The target is a protein of the fumarylacetoacetate hydrolase family. Its binding site combines a helix and the loop that follows it with exposed strands and neighboring loops.

Target sequence: MTFVKIDGKKIEAGKIICLLRSYRAHAEEMGSKVSEKPEFFLKPGTAIIHGGDEIIIPGESDDVHHEVELAVIIGKPGKNISVETAMEHVAGYAVMIDVTARDIQAVAKKAGKPWTVAKGFDTFAPISDGVSASRVPDPRNLEIWLKVNGQYRQRSCTGMMIYSIPEIISHISGIMTLEAGDIIATGTPEGVSRLVPGDAVTAGIGSVGEINVSVSKCPVKR

The starting binder, a 94-residue helical miniprotein: MKEIVERYVKRARKILKEAIKKNMTAEEIAKEYMKLYNDLVKELAEEGLATPRVKLDQFNLFAVFFYWYLIEEGGDNEKADKAWDILMELKKNV

Here is the predicted structure of the unmutated complex.
């Protein structure tokens, strides 16, 4: 059973719904009007790993990247959820790494093809133990960071997100039902970079938590 | 709001270039940050834009901008980390 923990309690993991381009890239953008709806894609639940596990670089890719993201864990199911009631549906938060085969993604993107082949490998969704929503009163005011071998590669604040969490929930629930255990990865700040075998990866988000994973390579040829 | 923020990004870049040239301490950099931030908030308030959420978002935005500028252009990770820690402590009063 694939799962996420909130305050030590396992919840069966559902859909993993990931936003595209949901952090502002430059300071100038913070004053800009938001006119687009959020775009998103799915990762399979079989991509989930936990702290102490390994990200396994597949033989198909030479360009695997990290993307640290605040994960919103759904508790109360709903569809067509309003912005005003959206937070009632949140059970808690966790740290997720949206691992991506960027070379494969670039090919798919250029060809106008689905991204599942780049996002859906086993081990491509490390997720921390999470905390209940009541412990995080302002999820848009958290430090968000990722280190590789002790060095910051990503360091930002969740306030840089283009959309509020209620807006994200409302939009997604207008397309598909949200169920208990669904995971919404809310995007990643600047600084995504390549991982290599032997890397030690640590990621964290303020009062939400931290995750530690290592990086290995799938044994390939002889 | 865009035009105001863009002007302050240019001012921030100028401050950061000077801070690197003069080898300013993390404490001095945080002081310059707060001068810039307070001026920004005052100008936003004059336009009726300085809600608590906007003030907090602009604090975070400029703190992130300062941090990575000091890393990428200044090359002094320890100074950048210390300045970040000072700013995050100051943010508690924003």
């Amino acid at each position: 059973m694939t799962f996420v923990k909130i305050d030590g309690k396992k919840i069966e993991a559902g859909k993993i719904i990931c936003l595209l381009r949901s952090y502002r890239a430059h300071a100038e953008e913070m004053g800009s009007k938001v006119s687009e709806k959020p775009e998103f894609f799915l990762k399979p639940g079989t991509a989930i790993i936990h702290g102490g596990d390994e990200i396994i670089i597949p033989g198909e890719s030479d360009d695997v990247h990290h993307e640290v993201e605040l994960a919103v864990i759904i508790g109360k199911p709903g569809k067509n959820i309003s912005v005003e009631t959206a937070m009632e549906h949140v059970a808690g938060y966790a740290v997720m790494i949206d691992v991506t085969a960027r070379d494969i993604q670039a090919v798919a993107k250029k060809a106008g093809k689905p991204w599942t082949v780049a996002k859906g490998f086993d081990t491509f969704a490390p997720i921390s133990d999470g905390v209940s929503a009541s412990r995080v009163p302002d999820p848009r005011n958290l430090e968000i960071w990722l280190k590789v071998n002790g060095q910051y590669r990503q360091r930002s604040c969740t306030g840089m997100m283009i959309y509020s969490i209620p807006e994200i929930i409302s939009h997604i629930s207008g397309i598909m039902t949200l169920e208990a255990g669904d995971i919404i990865a809310t995007g990643t700040p600047e600084g995504v970079s390549r991982l290599v075998p032997g890397d030690a990866v640590t990621a964290g988000i303020g009062s939400v938590g931290e995750i530690n994973v290592s990086v290995s390579k799938c044994p390939v040829k002889r | 709001m865009k035009e105001i923020v863009e002007r302050y990004v240019k001012r921030a870049r100028k401050i950061l270039k000077e801070a690197i040239k003069k080898n300013m301490t993390a404490e001095e950099i945080a002081k310059e940050y707060m001068k810039l931030y307070n001026d920004l908030v005052k100008e936003l308030a004059e336009e009726g834009l300085a809600t608590p959420r906007v003030k907090l978002d602009q604090f975070n935005l400029f703190a992130v901008f300062f941090y990575w500028y000091l890393i990428e252009e200044g090359g002094d990770n320890e100074k950048a980390d210390k300045a970040w820690d000072i700013l995050m402590e100051l943010k508690k009063n924003v």

The binder's helices 1 and 3 meet the target around Ala27, Glu28 and Met30, while helices 3 and 4 cover the target's Asn141, Glu143 and the strand from Arg155 to Cys157. All structures and binding effects described here are predicted by computer, not measured in a laboratory. Each step is compared with the parent sequence, the best design up to that point.

## Step 1: Positions 58, 61 and 67

What does Q58N/L61F/Y67F do in helix 3? Predicted binding is much weaker. The binder's Leu61 nestles among the target's Ala27, Met30 and Met160, whereas Phe61 reaches only Met160. The binder's Asn58 makes no lasting contact, and its Met1, Glu6 and Asp57 lose theirs, although Phe67 adds the target's Tyr152. The rigid ring at 61 may fit poorly, but the changes are not tested separately.

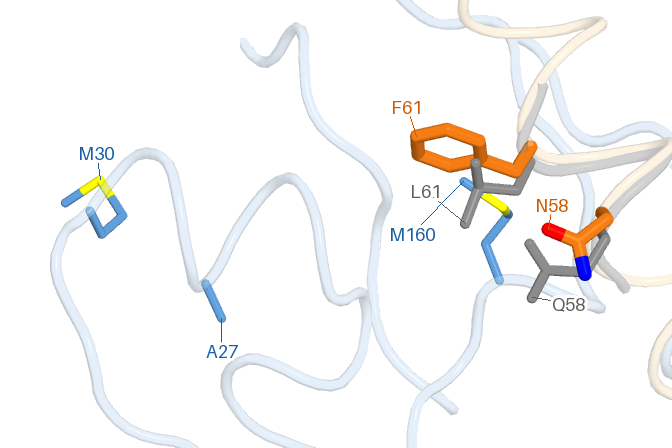
L61F and Q58N near the target's Ala27, Met30 and Met160, with old side chains gray, new ones orange and target residues blue. Throughout, dashed lines are the polar contacts of just the one model drawn; the text follows the consensus of the predictions, so the two can differ.

## Step 2: Two aromatics

How does Y67W/W84F fare? It ranks worse. The binder's Trp84 donates a hydrogen bond to the target's Glu143 and lies across Arg155, Ser156 and Cys157. Phenylalanine, smaller and without a ring NH, loses the bond and the last two residues. Position 67 keeps its contact with the target's Arg155, so position 84 is the likelier cause.

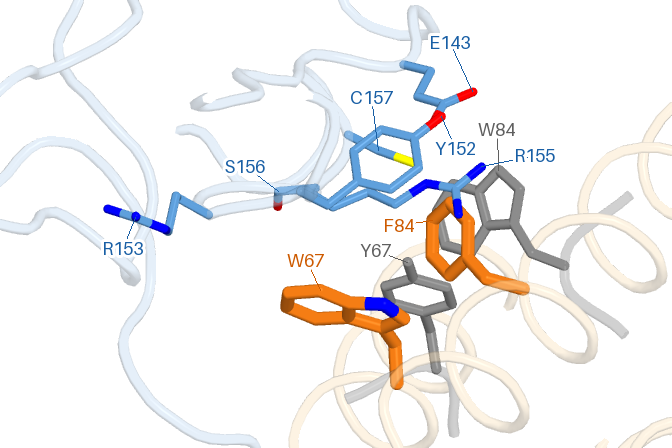
W84F and Y67W beside the target's Glu143, Arg155, Ser156 and Cys157.

## Step 3: Early in helix 1

What follows from K2Y/V9T? The variant falls far behind in the prediction. In the parent, the binder's Lys2 only grazes the target, while Val9 rests against the target's Ala27 and Glu28. Threonine puts a polar hydroxyl into that contact, but the variant has no reliable modelled placement, so the cause stays open.

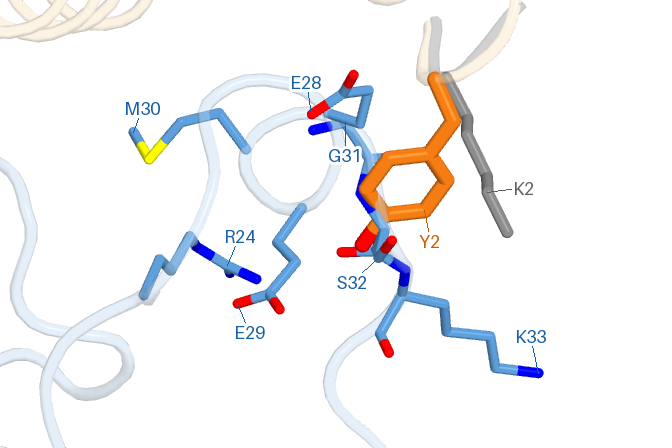
K2Y, with the variant laid onto the parent's pose, near the target's Glu28, Gly31 and Ser32.

## Step 4: Shorter side chains

How does E6D/L61V compare? It is predicted to be deleterious. The binder's Val61 keeps the same partners as leucine. Its Asp6, however, sets a negative charge close to the target's Glu28, and its Met1 loses contact. Repulsion is a plausible explanation.

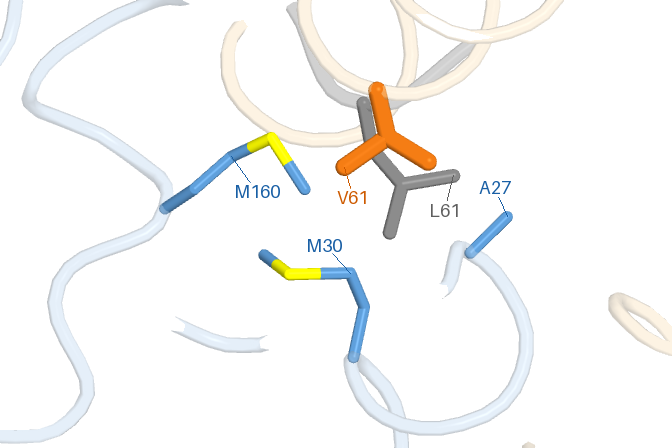
L61V among the target's Ala27, Met30 and Met160.

## Step 5: Positions 6, 56 and 58

What is the effect of E6R/L56I/Q58M? It comes out ahead in the prediction and becomes the parent sequence. The binder's Met58 settles against the target's Met30, which glutamine only brushed. Its Arg6 replaces an acid beside the target's Glu28, and Ile56 keeps the contact with the target's Asn141. Both the nonpolar contact and the charge reversal could help.

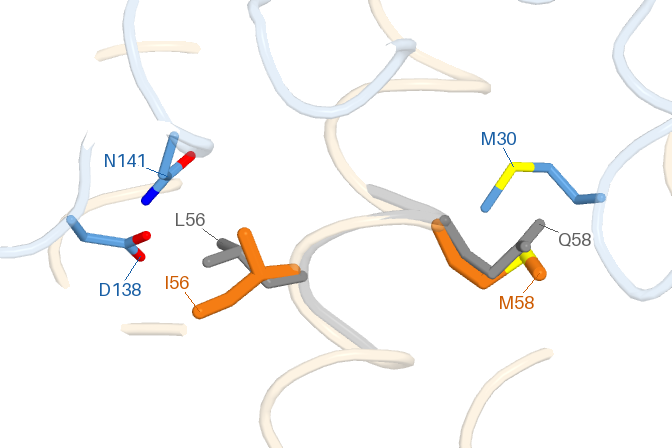
L56I and Q58M with the target's Met30, Asp138 and Asn141.

## Step 6: A charge reversal

Does E72K make a difference? The prediction is about neutral, so the parent stays. The binder's Lys72 forms a salt bridge with the target's Glu190, where glutamate had no stable partner. Water may compete well enough for these charges to leave little net gain.

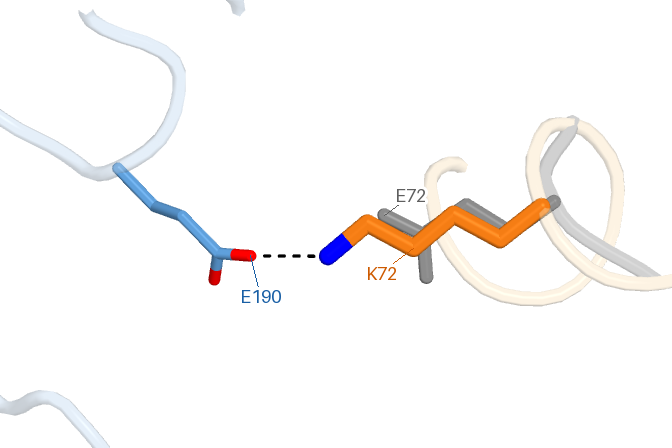
E72K beside the target's Glu190.

## Step 7: Tryptophan to glutamine

What happens with W68Q? Predicted binding is stronger, and the change is carried forward. The binder's Gln68 keeps the hydrogen bond to the backbone of the target's Arg155 but gives up tryptophan's broad contact with Arg153 to Arg155. Meanwhile, the binder's Val64 reaches the target's Met160, and its Asp81 gains a backbone hydrogen bond with Arg155. Removing the bulky ring may let the helices seat better.

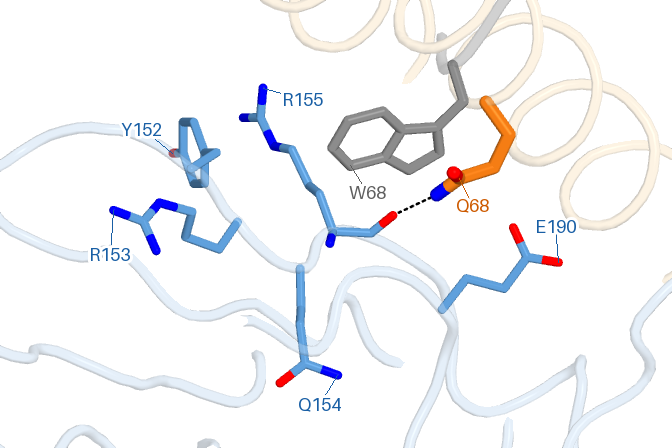
W68Q near the target's Arg153, Gln154, Arg155 and Glu190.

## Step 8: A ring at 64

How does V64Y rank? It ranks far worse. The binder's Tyr64 touches the target's Ser156 and Met160 just as valine does, but Asp81 loses its new backbone hydrogen bond. The larger side chain probably disturbs a close fit.

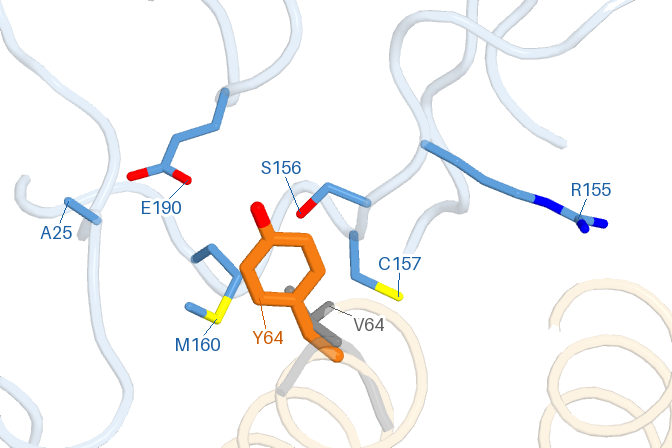
V64Y beside the target's Ser156, Cys157 and Met160.

## Step 9: Positions 64 and 88

And V64I/M88Q? This pair is predicted to be strongly deleterious. The binder's Ile64 adds contact with the target's Cys157, yet Asp81 again loses its backbone hydrogen bond. The binder's Gln88 also largely gives up methionine's contact with the target's Glu143. Either change could be responsible, though the pattern fits limited room at 64.

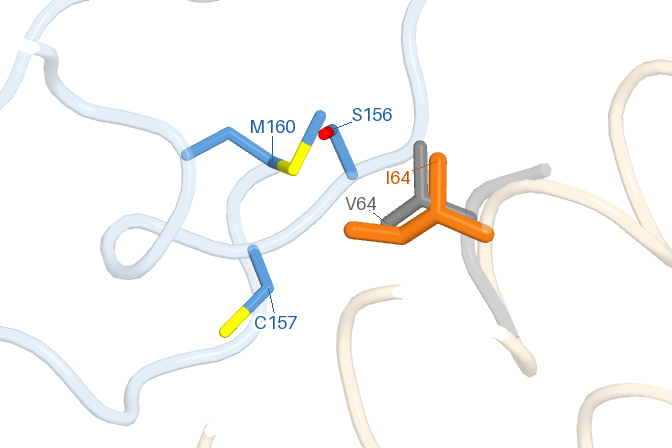
V64I against the target's Ser156, Cys157 and Met160.

## Step 10: Helices 1 and 4

Where does K2N/R6H/D85W land? It lands far behind in the prediction. The parent's Lys2 and Arg6 only skim the target, but its Asp85 forms a salt bridge with the target's Arg155, which tryptophan cannot make. That loss may matter, although the variant's position is too uncertain to tell.

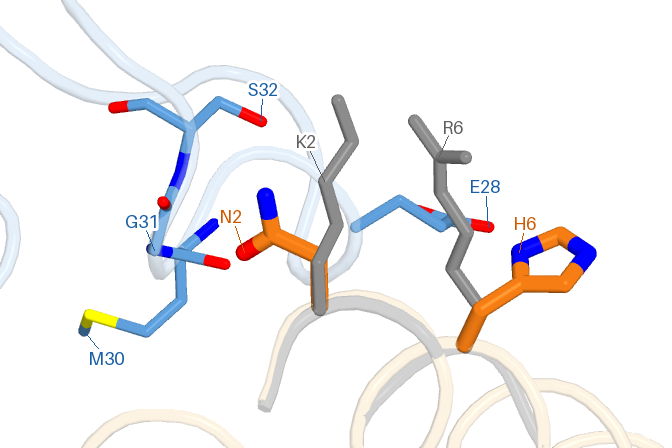
K2N and R6H, with the variant laid onto the parent's pose, near the target's Glu28, Met30 and Ser32.

## Step 11: Two tyrosines

What does R13Y/N60Y bring? Predicted binding is much weaker. The binder's Tyr60 keeps asparagine's contacts with the target's Asn141 and Cys157, and adds hydrogen bonds to the backbone of Asn141 and Leu142. Its Tyr13, however, abandons arginine's salt bridge with the target's Glu28. The lost bridge or crowding at 60 may outweigh the new bonds.

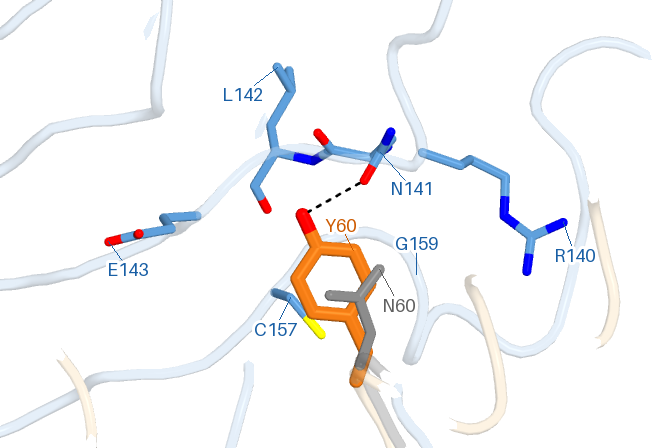
N60Y near the target's Asn141, Leu142 and Cys157.

## Step 12: A shorter amide

Does Q68N matter? It ranks about level, and the binder keeps Gln68. Asparagine loses the hydrogen bond to the backbone of the target's Arg155 and only grazes Glu190, while the binder's Val9 slips off the target's Ala27. This suggests that glutamine's advantage over tryptophan lies more in size than in that bond.

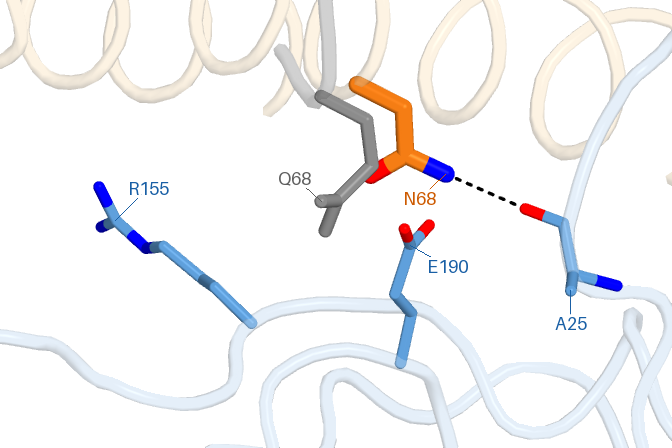
Q68N near the target's Ala25, Arg155 and Glu190.

## Step 13: Positions 61 and 81

What comes of L61A/D81N? It is predicted to be beneficial and becomes the parent sequence. Of leucine's partners on the target, the binder's Ala61 retains only Met30. Its Asn81 stays against the target's Tyr152 and has a hydrogen bond to Arg155 in place of aspartate's salt bridge and backbone bond. These sparser contacts do not explain the gain, and neither change can be credited alone.

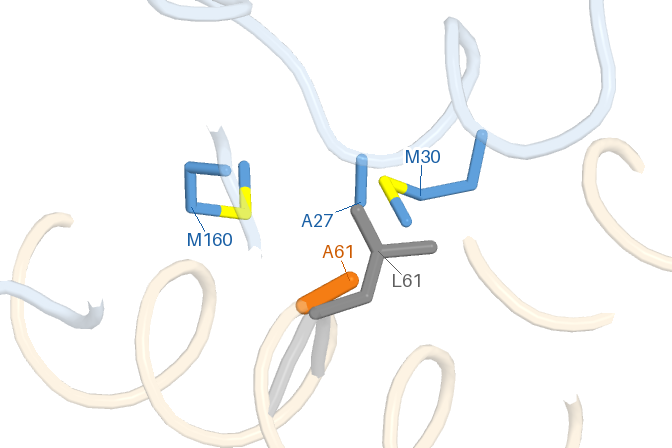
L61A facing the target's Ala27, Met30 and Met160.

## Step 14: Along helix 3

How does R53L/M58Q/F65V perform? It ranks far worse, and the binder shifts on the target. Its Leu53 cannot form arginine's salt bridge with the target's Asp138 and instead meets His171. Its Gln58 leaves the target's Met30, while Val65, like phenylalanine, makes only slight contact. The binder's Val9 and Arg13 also let go, suggesting that the changed residues together help hold it in position.

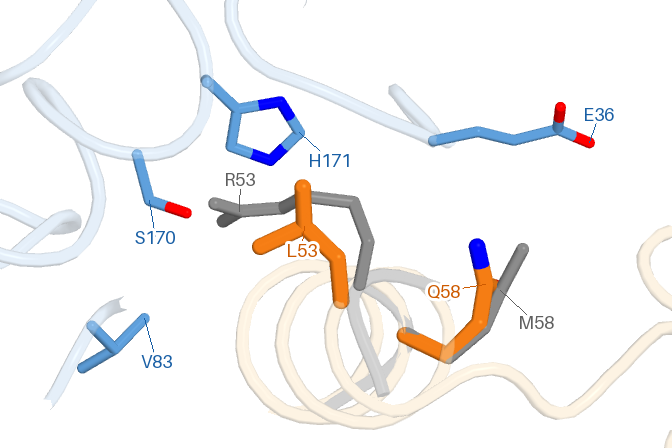
R53L and M58Q, with the old binder laid onto the new pose, near the target's Glu36, Ser170 and His171.

## Step 15: Polar residues in helix 4

What about N81Y/K91N? Predicted binding is far weaker. The binder's Tyr81 still touches the target's Tyr152 but loses the hydrogen bond to Arg155. Its Asn91, shorter than lysine, loses the hydrogen bond to the target's Asn141. Either loss could loosen helix 4.

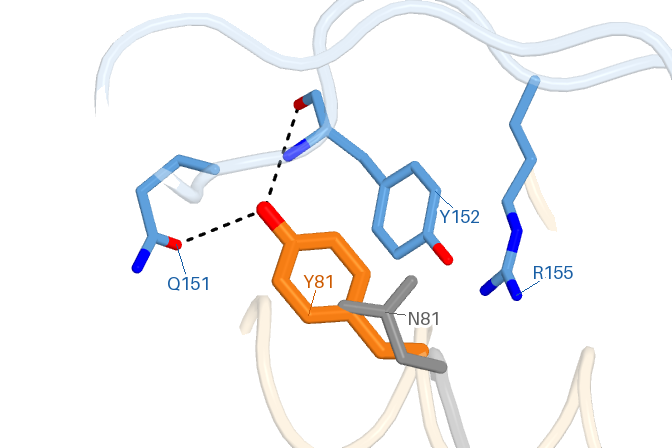
N81Y beside the target's Gln151, Tyr152 and Arg155.

## Step 16: Positions 67 and 72

What does Y67F/E72R change? The predicted effect is roughly neutral, and the parent is kept. The binder's Phe67 lies against the target's Arg155 as tyrosine does, so the hydroxyl appears dispensable. Its Arg72 removes a negative charge near the target's Glu190 but makes only a glancing contact.

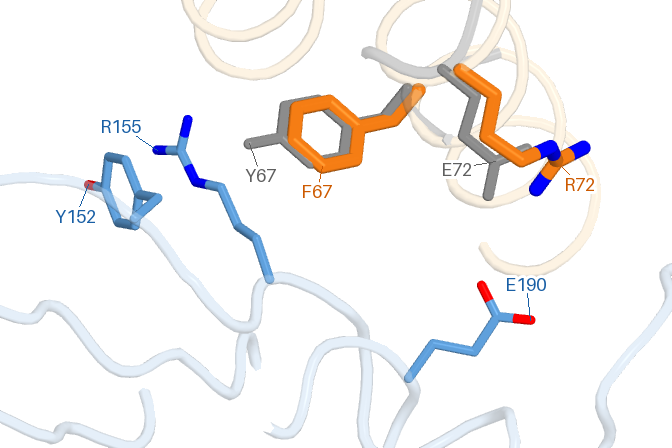
Y67F and E72R near the target's Tyr152, Arg155 and Glu190.

## Step 17: Three reversions

How does R6E/I56L/Q68W, which restores starting residues, turn out? It comes out behind in the prediction. The binder's Trp68 regains its broad strand contact but gives up the hydrogen bond that Gln68 makes to the target's Glu190 in this parent. Its Glu6 returns beside the target's Glu28, and Leu56 still touches the target's Asn141. The binder's Val64 loses the target's Met160 as Ala61 gains it. The result agrees with step 7, although all three changes may contribute.

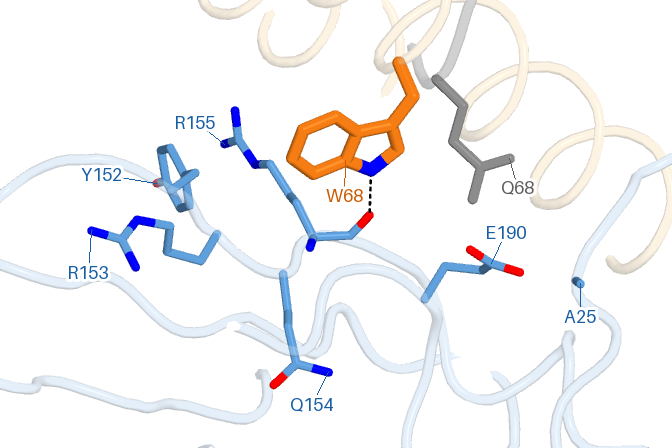
Q68W near the target's Arg153, Gln154, Arg155 and Glu190.

## The resulting design

The best design is the one from step 13, carrying E6R/L56I/Q58M/L61A/W68Q/D81N. It ranks far better than the start, and its interface is predicted with confidence.

Final sequence: MKEIVRRYVKRARKILKEAIKKNMTAEEIAKEYMKLYNDLVKELAEEGLATPRVKIDMFNAFAVFFYQYLIEEGGDNEKANKAWDILMELKKNV

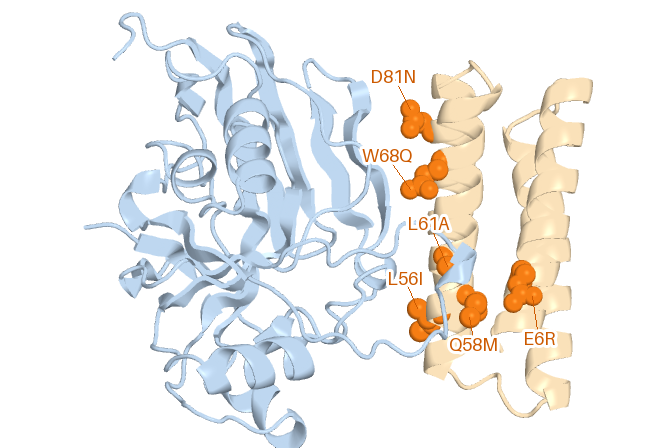
The whole final complex, with the target pale blue, the binder pale orange and side chains that differ from the start as orange spheres.

## What this target wants

The predictions favor compact side chains along the binder's helix 3. The clearest evidence, from single changes, is for valine over tyrosine at 64, facing the target's Ser156 and Met160, and for a small amide over tryptophan at 68. The best design also has nonpolar Met58 and Ala61 against the target's Met30, Val9 against Ala27, and an aromatic ring at 67 on Arg155.

Evidence from combined changes supports keeping the surrounding polar contacts. The binder's Arg13 and Arg53 pair with the target's Glu28 and Asp138, and its Trp84 covers the strand while bonding to Glu143. Its Asn60 and Lys91 hold the target's Asn141, and its Asn81 and Asp85 engage Arg155.

The predictions argue against enlarging position 64 and, less directly, against a ring at 61 or an acid at 6. A positive charge at 72 brings no clear predicted benefit, and extra contacts are no substitute for a good fit.